The target was a DNA-binding transcriptional regulator of the MarR family from Micrococcales, and the sequence used may be only one domain of it. Proteins of this family are bacterial regulators that control genes by binding DNA.

Target sequence: MTNAREMDDRENAVWRGFVSATQQLVSSLDKQLVQDAQLSGPEHAVLTALAEHAEQSDTLVRARDLGLSLGWDRSRLSHLLKRMEARGLLERTSCPSDARGLDVQITAAGLEAVQQASSGYAEFVRTHFFDVLTPQEQDALASVSRKIKSTLEPQCDSEAGAA

The binder was a minibinder of 74 residues, and every candidate described below descended from this one.

Starting design: QREFDRFFRIALRLLRRSSRAFRKALKRADSRGERREIRREARNAFRQFILLLRSAGKDPKEFEDIQKDFFKNN

Predicted structure:
């Protein structure tokens, strides 16, 4: 009978390798984004999502929907949006259909920051992710990403991340 | 270079959205001072988009035409 709480040496190595590679990739990308556009990774993610929405739709983005799409809790997103608004990268306005809700729109300055980051971002992802992976590995990662995310729900900040 | 075409398209859509939002705000405004403030905010927003295009080496004429139309039809 297997003890479901224990991982063997191979499973531990796979897990630690995945965690450390992801952390290093994100940390290195953050440095690239700061260097190229004075954006943190989270700021870049928000602005990219807003720019993509603006490309496809004339509607504004609800802050709640933005948080859900990014997988972030409401409190974290709210604090980040406030700081980004103070920097002039985006604007928040009261939602007409719900006075307690907020709509978010990227500004000209926010769009410029995304544009300034775009070539360095693409080169980084090409160099450190796609160029080191086979097409089979890329397909496997897409599958793995879907499977892992399906077991996790976007959560409020009150839920502790327990290992 | 192809990134500039996507960038230009997004900026134009954002400017048009802003123009509509400012028109709605002007319709709701109850005083001359409030309308003046909204017009000042609009002027600044249009100027920021136009400067953005010029700094990227793009012809801002379409944006300037939208600006002219906005202030002509307050």
């Amino acid at each position: 009978m297997t003890n479901a709480r224990e991982m063997d040496d191979r499973e531990n190595a796979v897990w630690r390798g995945f965690v450390s590679a992801t952390q290093q990739l994100v940390s290195s990308l953050d440095k690239q984004l700061v260097q190229d556009a004075q954006l943190s990774g989270p700021e870049h993610a928000v602005l990219t999502a807003l720019a993509e929405h603006a490309e496809q739709s004339d509607t504004l983005v609800r802050a709640r929907d933005l948080g859900l799409s990014l997988g972030w809790d409401r409190s974290r997103l709210s604090h980040l949006l406030k700081r980004m608004e103070a920097r002039g990268l985006l604007e928040r306005t009261s939602c007409p259909s719900d006075a307690r809700g907020l709509d978010v729109q990227i500004t000209a300055a926010g769009l410029e920051a995304v544009q300034q980051a775009s070539s360095g971002y693409a080169e980084f992802v090409r160099t450190h992710f796609f160029d080191v992976l086979t097409p089979q590995e890329q397909d496997a990662l897409a599958s793995v990403s879907r499977k892992i995310k399906s077991t996790l729900e976007p959560q409020c900040d009150s839920e502790a991340g327990a290992a | 270079q192809r990134e500039f075409d996507r960038f230009f398209r997004i900026a134009l859509r954002l400017l048009r959205r802003s123009s509509r939002a400012f028109r709605k705000a002007l319709k709701r405004a109850d005083s001359r001072g409030e309308r003046r403030e909204i017009r000042r905010e609009a002027r600044n927003a249009f100027r920021q988009f136009i400067l953005l295009l010029r700094s990227a080496g793009k012809d801002p004429k379409e944006f300037e035409d939208i600006q002219k139309d906005f202030f002509k039809n307050n």

All the structures, contacts and outcomes here were computed; none was measured, so whether any of these designs really binds is unknown.

In the starting model, the binder laid two helices against the target. Helix 1 did most of the work. At its beginning, the binder's F7 rested on the target's L111 and Q115, while R6 and R9 formed salt bridges with the target's E55. I10 sat between E55 and L111, and L14 covered A54 and I106. Further along, R13 and R20 both paired with the target's D58, and R17 reached the backbone of the loop at S57, D58 and T59 as well as the side chain of Q105. Helix 2 added a smaller greasy patch, with F49 on A108 and L52 on A108 and E112. The site was therefore mixed: a hydrophobic groove around L111, flanked by acidic residues and a polar loop.

The first candidate carried a single replacement, A21->Q, on helix 1 of the binder. A21 had no steady contact with the target. The candidate outperformed the starting design in silico by a large margin and became the running best. Q21 now made a hydrogen bond to the target's Q105, and F49 also gained contact with T107. A likely reason is that a polar side chain, longer than alanine's, could satisfy a polar neighbour that alanine could not reach.

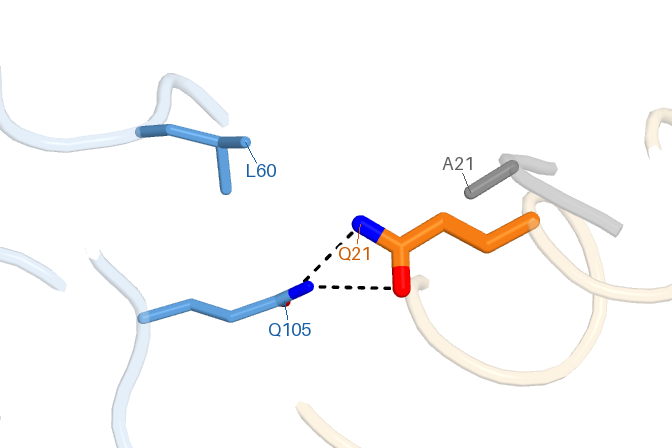
Close-up of A21->Q, with the old side chain in gray, the new one in orange, and the target's L60 and Q105 in blue. Only one of the repeated predictions is pictured each time, with dashes for its possible hydrogen bonds; a bond that most other predictions lack is treated as absent in the text.

The next candidate combined E3->I and R13->T, both on helix 1. E3 had hydrogen-bonded to the target's S118. R13 had bonded to the backbone of A54, lain against S57 and paired with D58. In silico, this candidate underperformed the running best by a wide margin and was set aside. I3 made only slight contact with S118, and T13 was left with weak touches to A54, S57 and D58. Threonine is short and uncharged, so the lost pairing with D58 probably hurt, though the two replacements were not tested apart.

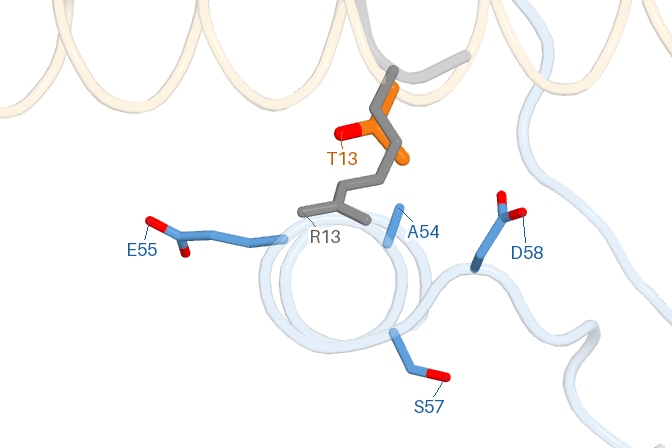
Close-up of R13->T, with the target's A54, E55, S57 and D58.

Three replacements came together in the following candidate: F4->N, F7->L and Q48->E. F4 had only grazed the target's Q115, and Q48, on helix 2, had only grazed A108 and A109. F7 was the substantial one, covering L111, V114, Q115 and S118. The result fell far below the running best in silico, which stayed unchanged. L7 kept L111 and Q115 but lost V114 and S118, while N4 and E48 still made only marginal contact. Leucine is smaller than phenylalanine and has no ring, which may explain the lost coverage, but the blame cannot be divided among the three.

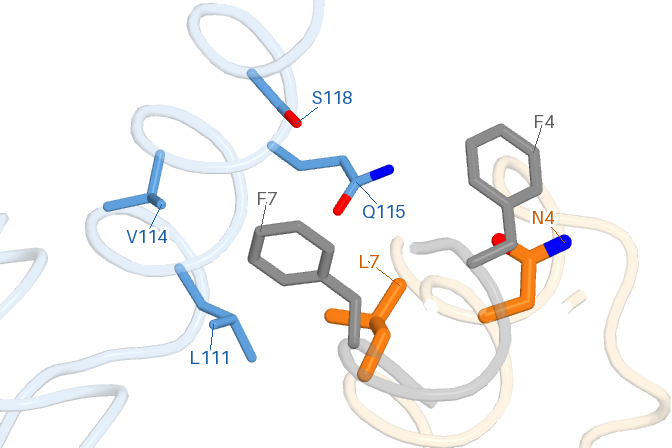
Close-up of F7->L and F4->N, with the target's L111, V114, Q115 and S118.

R20->N, Q21->T and L52->I were then tried as a set. R20 had paired with the target's D58, Q21 had bonded to Q105, and L52 on helix 2 had covered L111 and E112. This candidate also underperformed strongly in silico and was dropped. The model gave no reliable placement, so no new contacts can be read. One plausible factor is that asparagine carries no charge to offer D58.

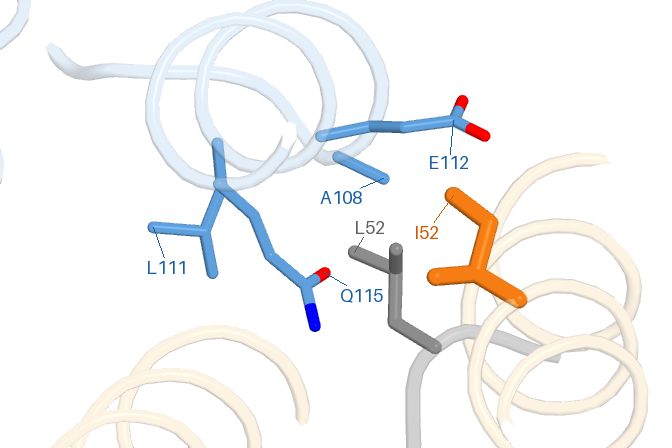
Close-up of L52->I, the variant laid onto the earlier design's pose, with the target's A108, L111, E112 and Q115.

Another set joined E3->V, I10->A and Q21->E. E3 had bonded to the target's S118 and Q21 to Q105, while I10 had filled the space between A51, E55 and L111. Measured in silico against the running best, the candidate was far weaker, and nothing was carried forward. V3 and E21 had no steady contact with the target. A10 still met A54, E55 and L111, and its backbone bonded to E55, but R6 moved its salt bridge from E55 to E52. Alanine's small side chain probably filled the groove less well, though the two lost polar contacts may have mattered as much.

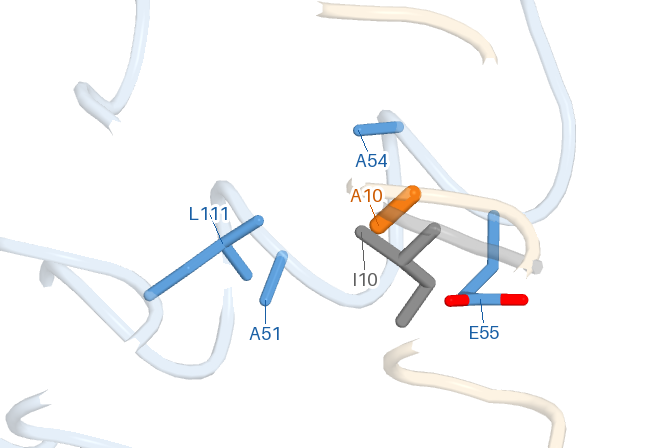
Close-up of I10->A, with the target's A51, A54, E55 and L111.

The same isoleucine was changed again in a candidate with I10->E and R20->S. I10 had lain on the target's A51, E55 and L111, and R20 had paired with D58. The pair underperformed the running best by a large margin in silico, so the design stayed as it was. No dependable pose emerged from which to read contacts. A negative charge at position 10 would be expected to suit neither greasy L111 nor acidic E55, but the loss of R20's charge is tangled up in the same result.

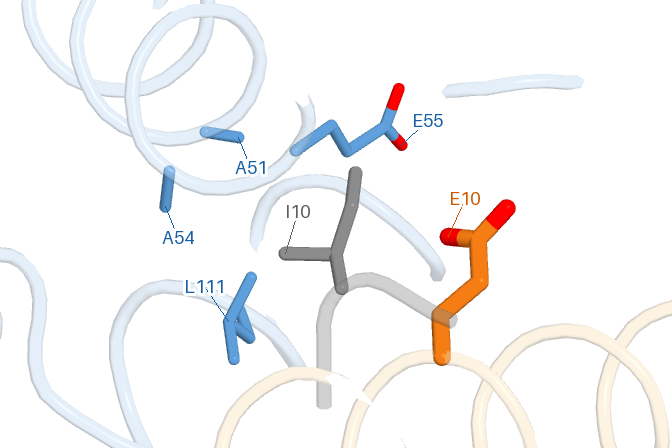
Close-up of I10->E, with the target's A51, A54, E55 and L111.

R6->Q, R17->K and Q21->K followed, all on helix 1. R6 had held the target's E55 by a salt bridge. R17 had bonded to the backbone of D58 and T59 and to Q105, while lying on L60, and Q21 had also bonded to Q105. In silico, this candidate trailed the running best badly and was discarded. Again the placement was too uncertain to show what the new residues touched. The replacement at position 6 removed the charge facing E55, which may have contributed.

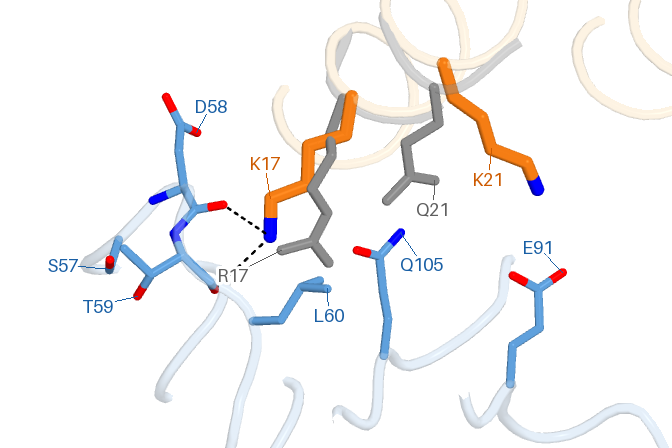
Close-up of R17->K and Q21->K, with the target's S57, D58, T59, L60, E91 and Q105.

The following candidate paired R6->S with Q21->F. R6 had formed its salt bridge with the target's E55, and Q21 its hydrogen bond with Q105. The running best outperformed it by far in silico and was kept. F21 in fact covered a good deal of the target, namely E91, R92, T93, D103 and Q105, but the whole pose shifted. S6 scarcely met E55, R20 lost its pairing with D58, and R17 let go of L60 and Q105. A bulky aromatic ring among mostly polar and charged residues was probably a poor match, and its extra contacts did not make up for those lost.

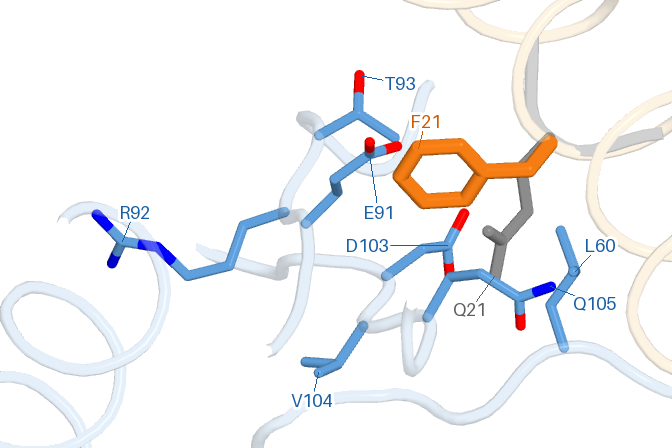
Close-up of Q21->F, the old binder laid onto the new pose, with the target's L60, E91, R92, T93, D103, V104 and Q105.

R20->K and L52->S came next. R20 had paired with the target's D58, and L52 had covered L111 and E112. The candidate was much worse than the running best in silico and was not kept. Its pose could not be trusted, so the contacts offer no direct explanation. Since lysine keeps the positive charge, the small polar serine beside L111 is the more natural suspect, but this remains a guess.

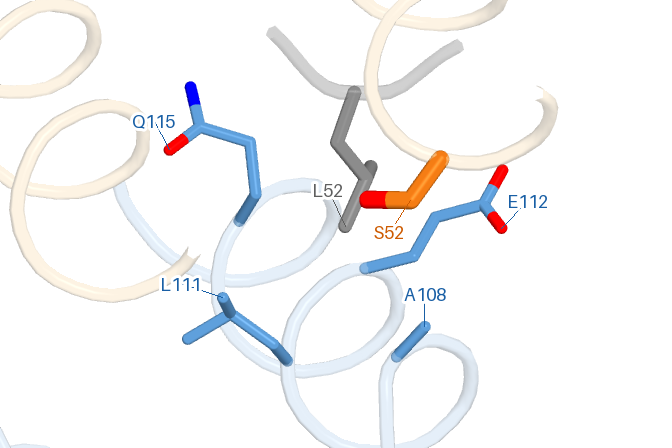
Close-up of L52->S, with the target's A108, L111, E112 and Q115.

Three helix 1 replacements, R6->Y, R13->K and R20->A, made up another candidate. All three arginines had faced acidic residues of the target: R6 paired with E55, while R13 and R20 paired with D58. R13 had also bonded to the backbone of A54. The candidate underperformed in silico, though less drastically than those just before it, and the running best stood. Y6 still lay on E55 but without a salt bridge, K13 bonded to the backbone of E55 instead, and A20 touched nothing steadily. The modelled pairing with D58 was gone altogether, a likely cost at an acidic site.

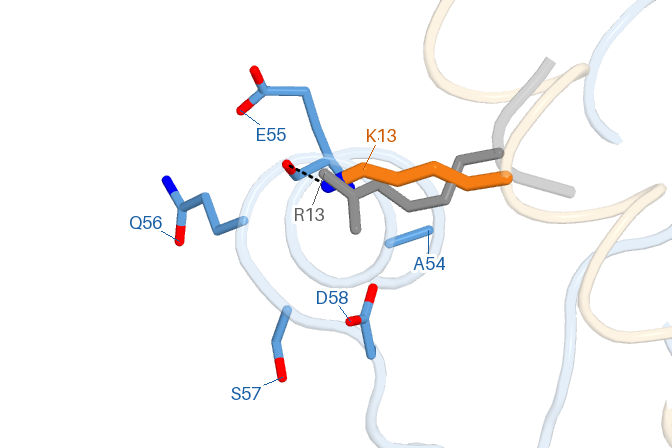
Close-up of R13->K, with the target's A54, E55, Q56, S57 and D58.

A single replacement, S18->R, was then tested on helix 1. S18 had made no steady contact with the target. In silico, the candidate performed on a par with the running best, so it was not carried forward. R18 did form a salt bridge with the target's E91, and R13 gained contact with E55, but F7 lost V114 and F49 lost T107. The gains and losses may simply have balanced.

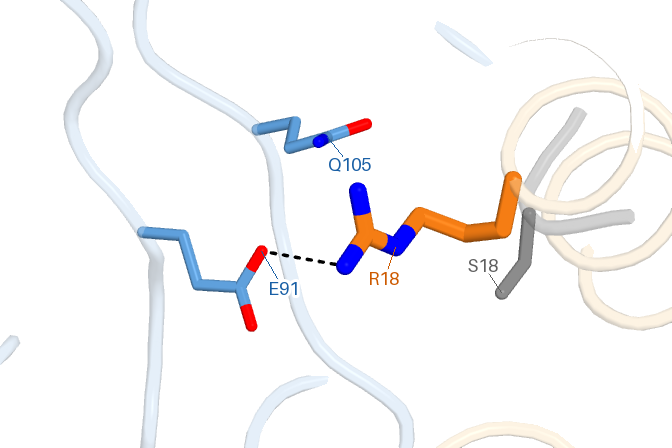
Close-up of S18->R, with the target's E91 and Q105.

Q1->S and R17->Q were tried together. Q1, in the loop before helix 1, had touched nothing on the target. R17 had bonded to the backbone of D58 and T59 and to Q105, and had lain on L60. The candidate fell far short of the running best in silico and was rejected. S1 was as idle as Q1, while Q17 kept only a bond to the backbone of D58, and Q21 lost its bond to Q105. Glutamine is shorter than arginine and uncharged, so suspicion falls on position 17, without proof.

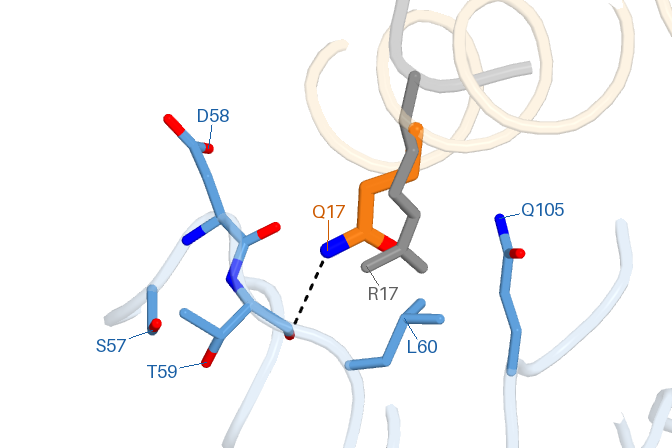
Close-up of R17->Q, with the target's S57, D58, T59, L60 and Q105.

The next pair was E3->Q and F7->L. E3 had bonded to the target's S118, and F7 had spanned L111, V114, Q115 and S118. This candidate underperformed the running best in silico, by a clear but not extreme margin, and was dropped. Q3 kept the bond to S118, whereas L7 again reached only L111 and Q115. The smaller side chain at position 7 is the likelier cause, although E3->Q also removed a charge.

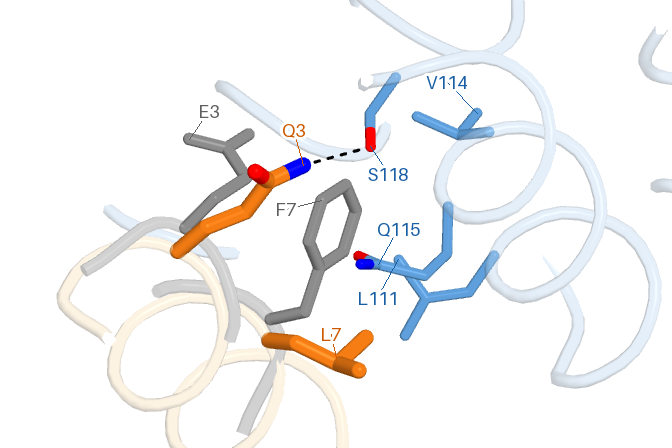
Close-up of F7->L and E3->Q, with the target's L111, V114, Q115 and S118.

R20->E, F49->I and L52->I changed both helices at once. R20 had paired with the target's D58, F49 had lain on T107 and A108, and L52 on L111 and E112. In silico, the running best was far superior and remained in place. E20 had no steady partner, I49 made only light contact with A108, and I52 covered A108 and L111 but not E112. Glutamate at position 20 set a negative charge near the negative D58, a probable penalty, though it cannot be separated from the changes on helix 2.

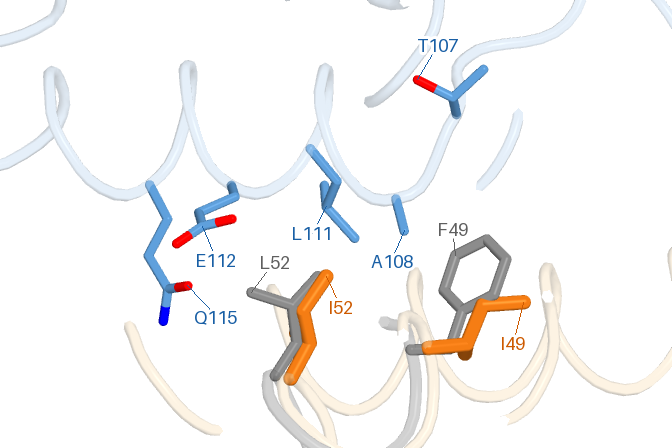
Close-up of L52->I and F49->I, with the target's T107, A108, L111, E112 and Q115.

S18->R returned in a candidate that also held F4->L and E41->K. S18 and E41, the latter on helix 2, had no steady contact with the target, and F4 only brushed Q115. This candidate outperformed the running best in silico, and all three replacements were carried forward. R18 paired with the target's E91, as it had when tried alone, while L4 still only brushed Q115 and K41 touched nothing. Because S18->R alone had brought no gain, the improvement depended on F4->L, E41->K or the combination, and the contacts do not say why.

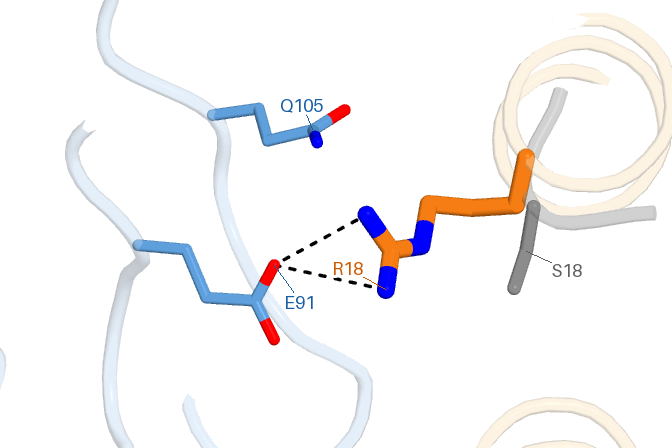
Close-up of S18->R in this candidate, with the target's E91 and Q105.

L15->I and L52->F were then introduced together. L15, on helix 1, had no steady contact with the target; L52, on helix 2, covered A108, L111 and E112. In silico, the candidate outperformed the running best and replaced it. F52 lay on L111, E112 and Q115, L4 now settled against Q115, and F7 regained V114 and S118. I15 still touched nothing on the target. The larger aromatic side chain at position 52 probably covered the groove better, though a contribution from L15->I cannot be excluded.

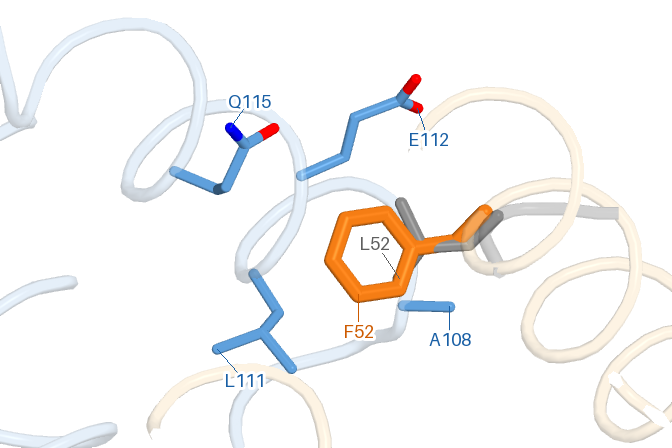
Close-up of L52->F, with the target's A108, L111, E112 and Q115.

A further candidate combined F7->P, R13->Q and F49->K. F7 had covered the target's L111, V114, Q115 and S118, R13 had paired with D58 and bonded to the backbone of A54, and F49 had lain on A108. It underperformed the running best severely in silico, and none of it was retained. The model did not place the new residues reliably. The set removed two aromatic rings and one positive charge, any of which could have been costly.

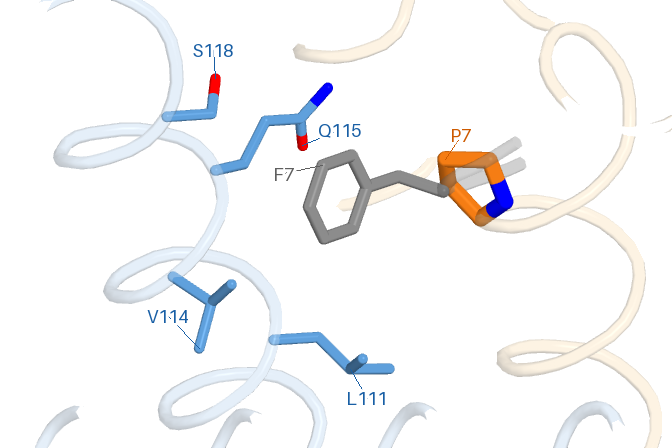
Close-up of F7->P, with the target's L111, V114, Q115 and S118.

R18->H was tested by itself. R18 had held the target's E91 by a salt bridge. The candidate did worse than the running best in silico, so R18 stayed. H18 lay against Q105 instead, and the pairing with E91 disappeared. Histidine is shorter than arginine and often uncharged, which may be why it could not take over that role.

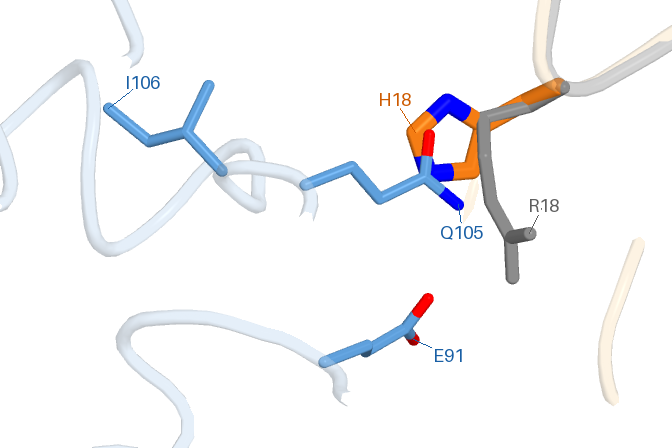
Close-up of R18->H, with the target's E91, Q105 and I106.

Q21->D, also alone, revisited position 21, where Q21 bonded to the target's Q105. In silico it underperformed the running best, and the glutamine was retained. D21 lost that bond and made only faint contact with L60. Aspartate is shorter than glutamine, so it probably could not span the same gap.

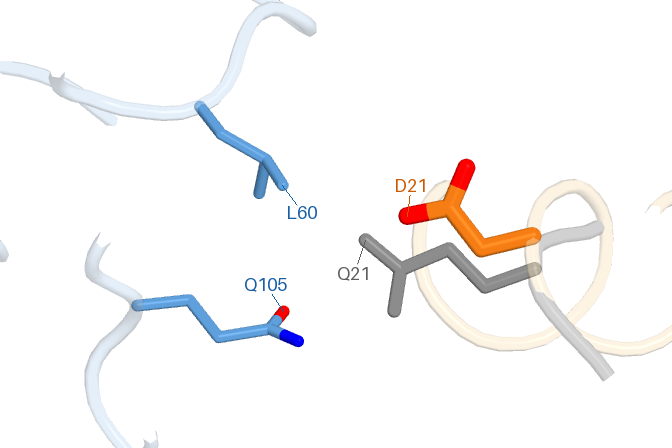
Close-up of Q21->D, with the target's L60 and Q105.

The overall best was therefore the candidate that had introduced L15->I and L52->F. Relative to the starting design it carried F4->L, L15->I, S18->R, A21->Q, E41->K and L52->F, and it outperformed that design by a large margin in silico.

Final design: QRELDRFFRIALRLIRRRSRQFRKALKRADSRGERREIRRKARNAFRQFILFLRSAGKDPKEFEDIQKDFFKNN

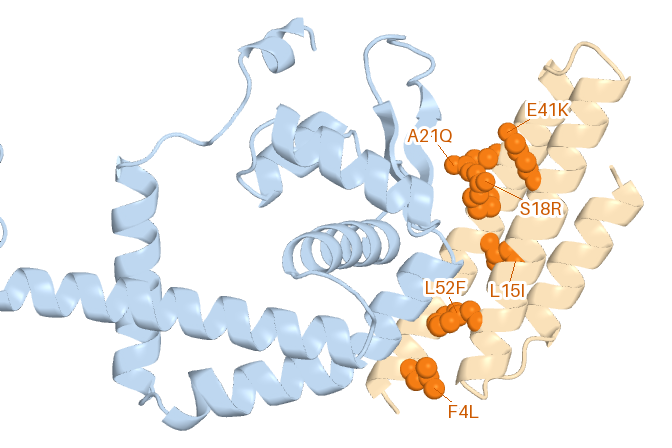
The whole final complex, with the target in pale blue, the binder in pale orange, and the side chains that differ from the start as orange spheres.

Taken together, the predictions favored a binder that matched the two characters of this site. Around the target's L111, they favored large hydrophobic side chains: phenylalanine at position 7, isoleucine at position 10, and phenylalanine at positions 49 and 52. Smaller, polar or charged replacements there always came with a loss, but always in company, so their separate costs are uncertain. The gain at position 52 likewise arrived alongside L15->I.

Toward the acidic residues and the loop, the predictions favored arginine: R6 for E55, R13 and R20 for D58, and R17 for the loop backbone and L60. No replacement at these four positions helped, and even lysine appeared only in losing combinations. R18 facing E91 was worth keeping over histidine, although adding it alone had changed nothing. The clearest lesson was at position 21, where glutamine, bonded to Q105, beat both alanine and aspartate in single replacements. What the predictions advise against is trimming the aromatic residues, putting negative charge near D58 or E55, and trading well-placed polar contacts for sheer bulk, as Q21->F appeared to do.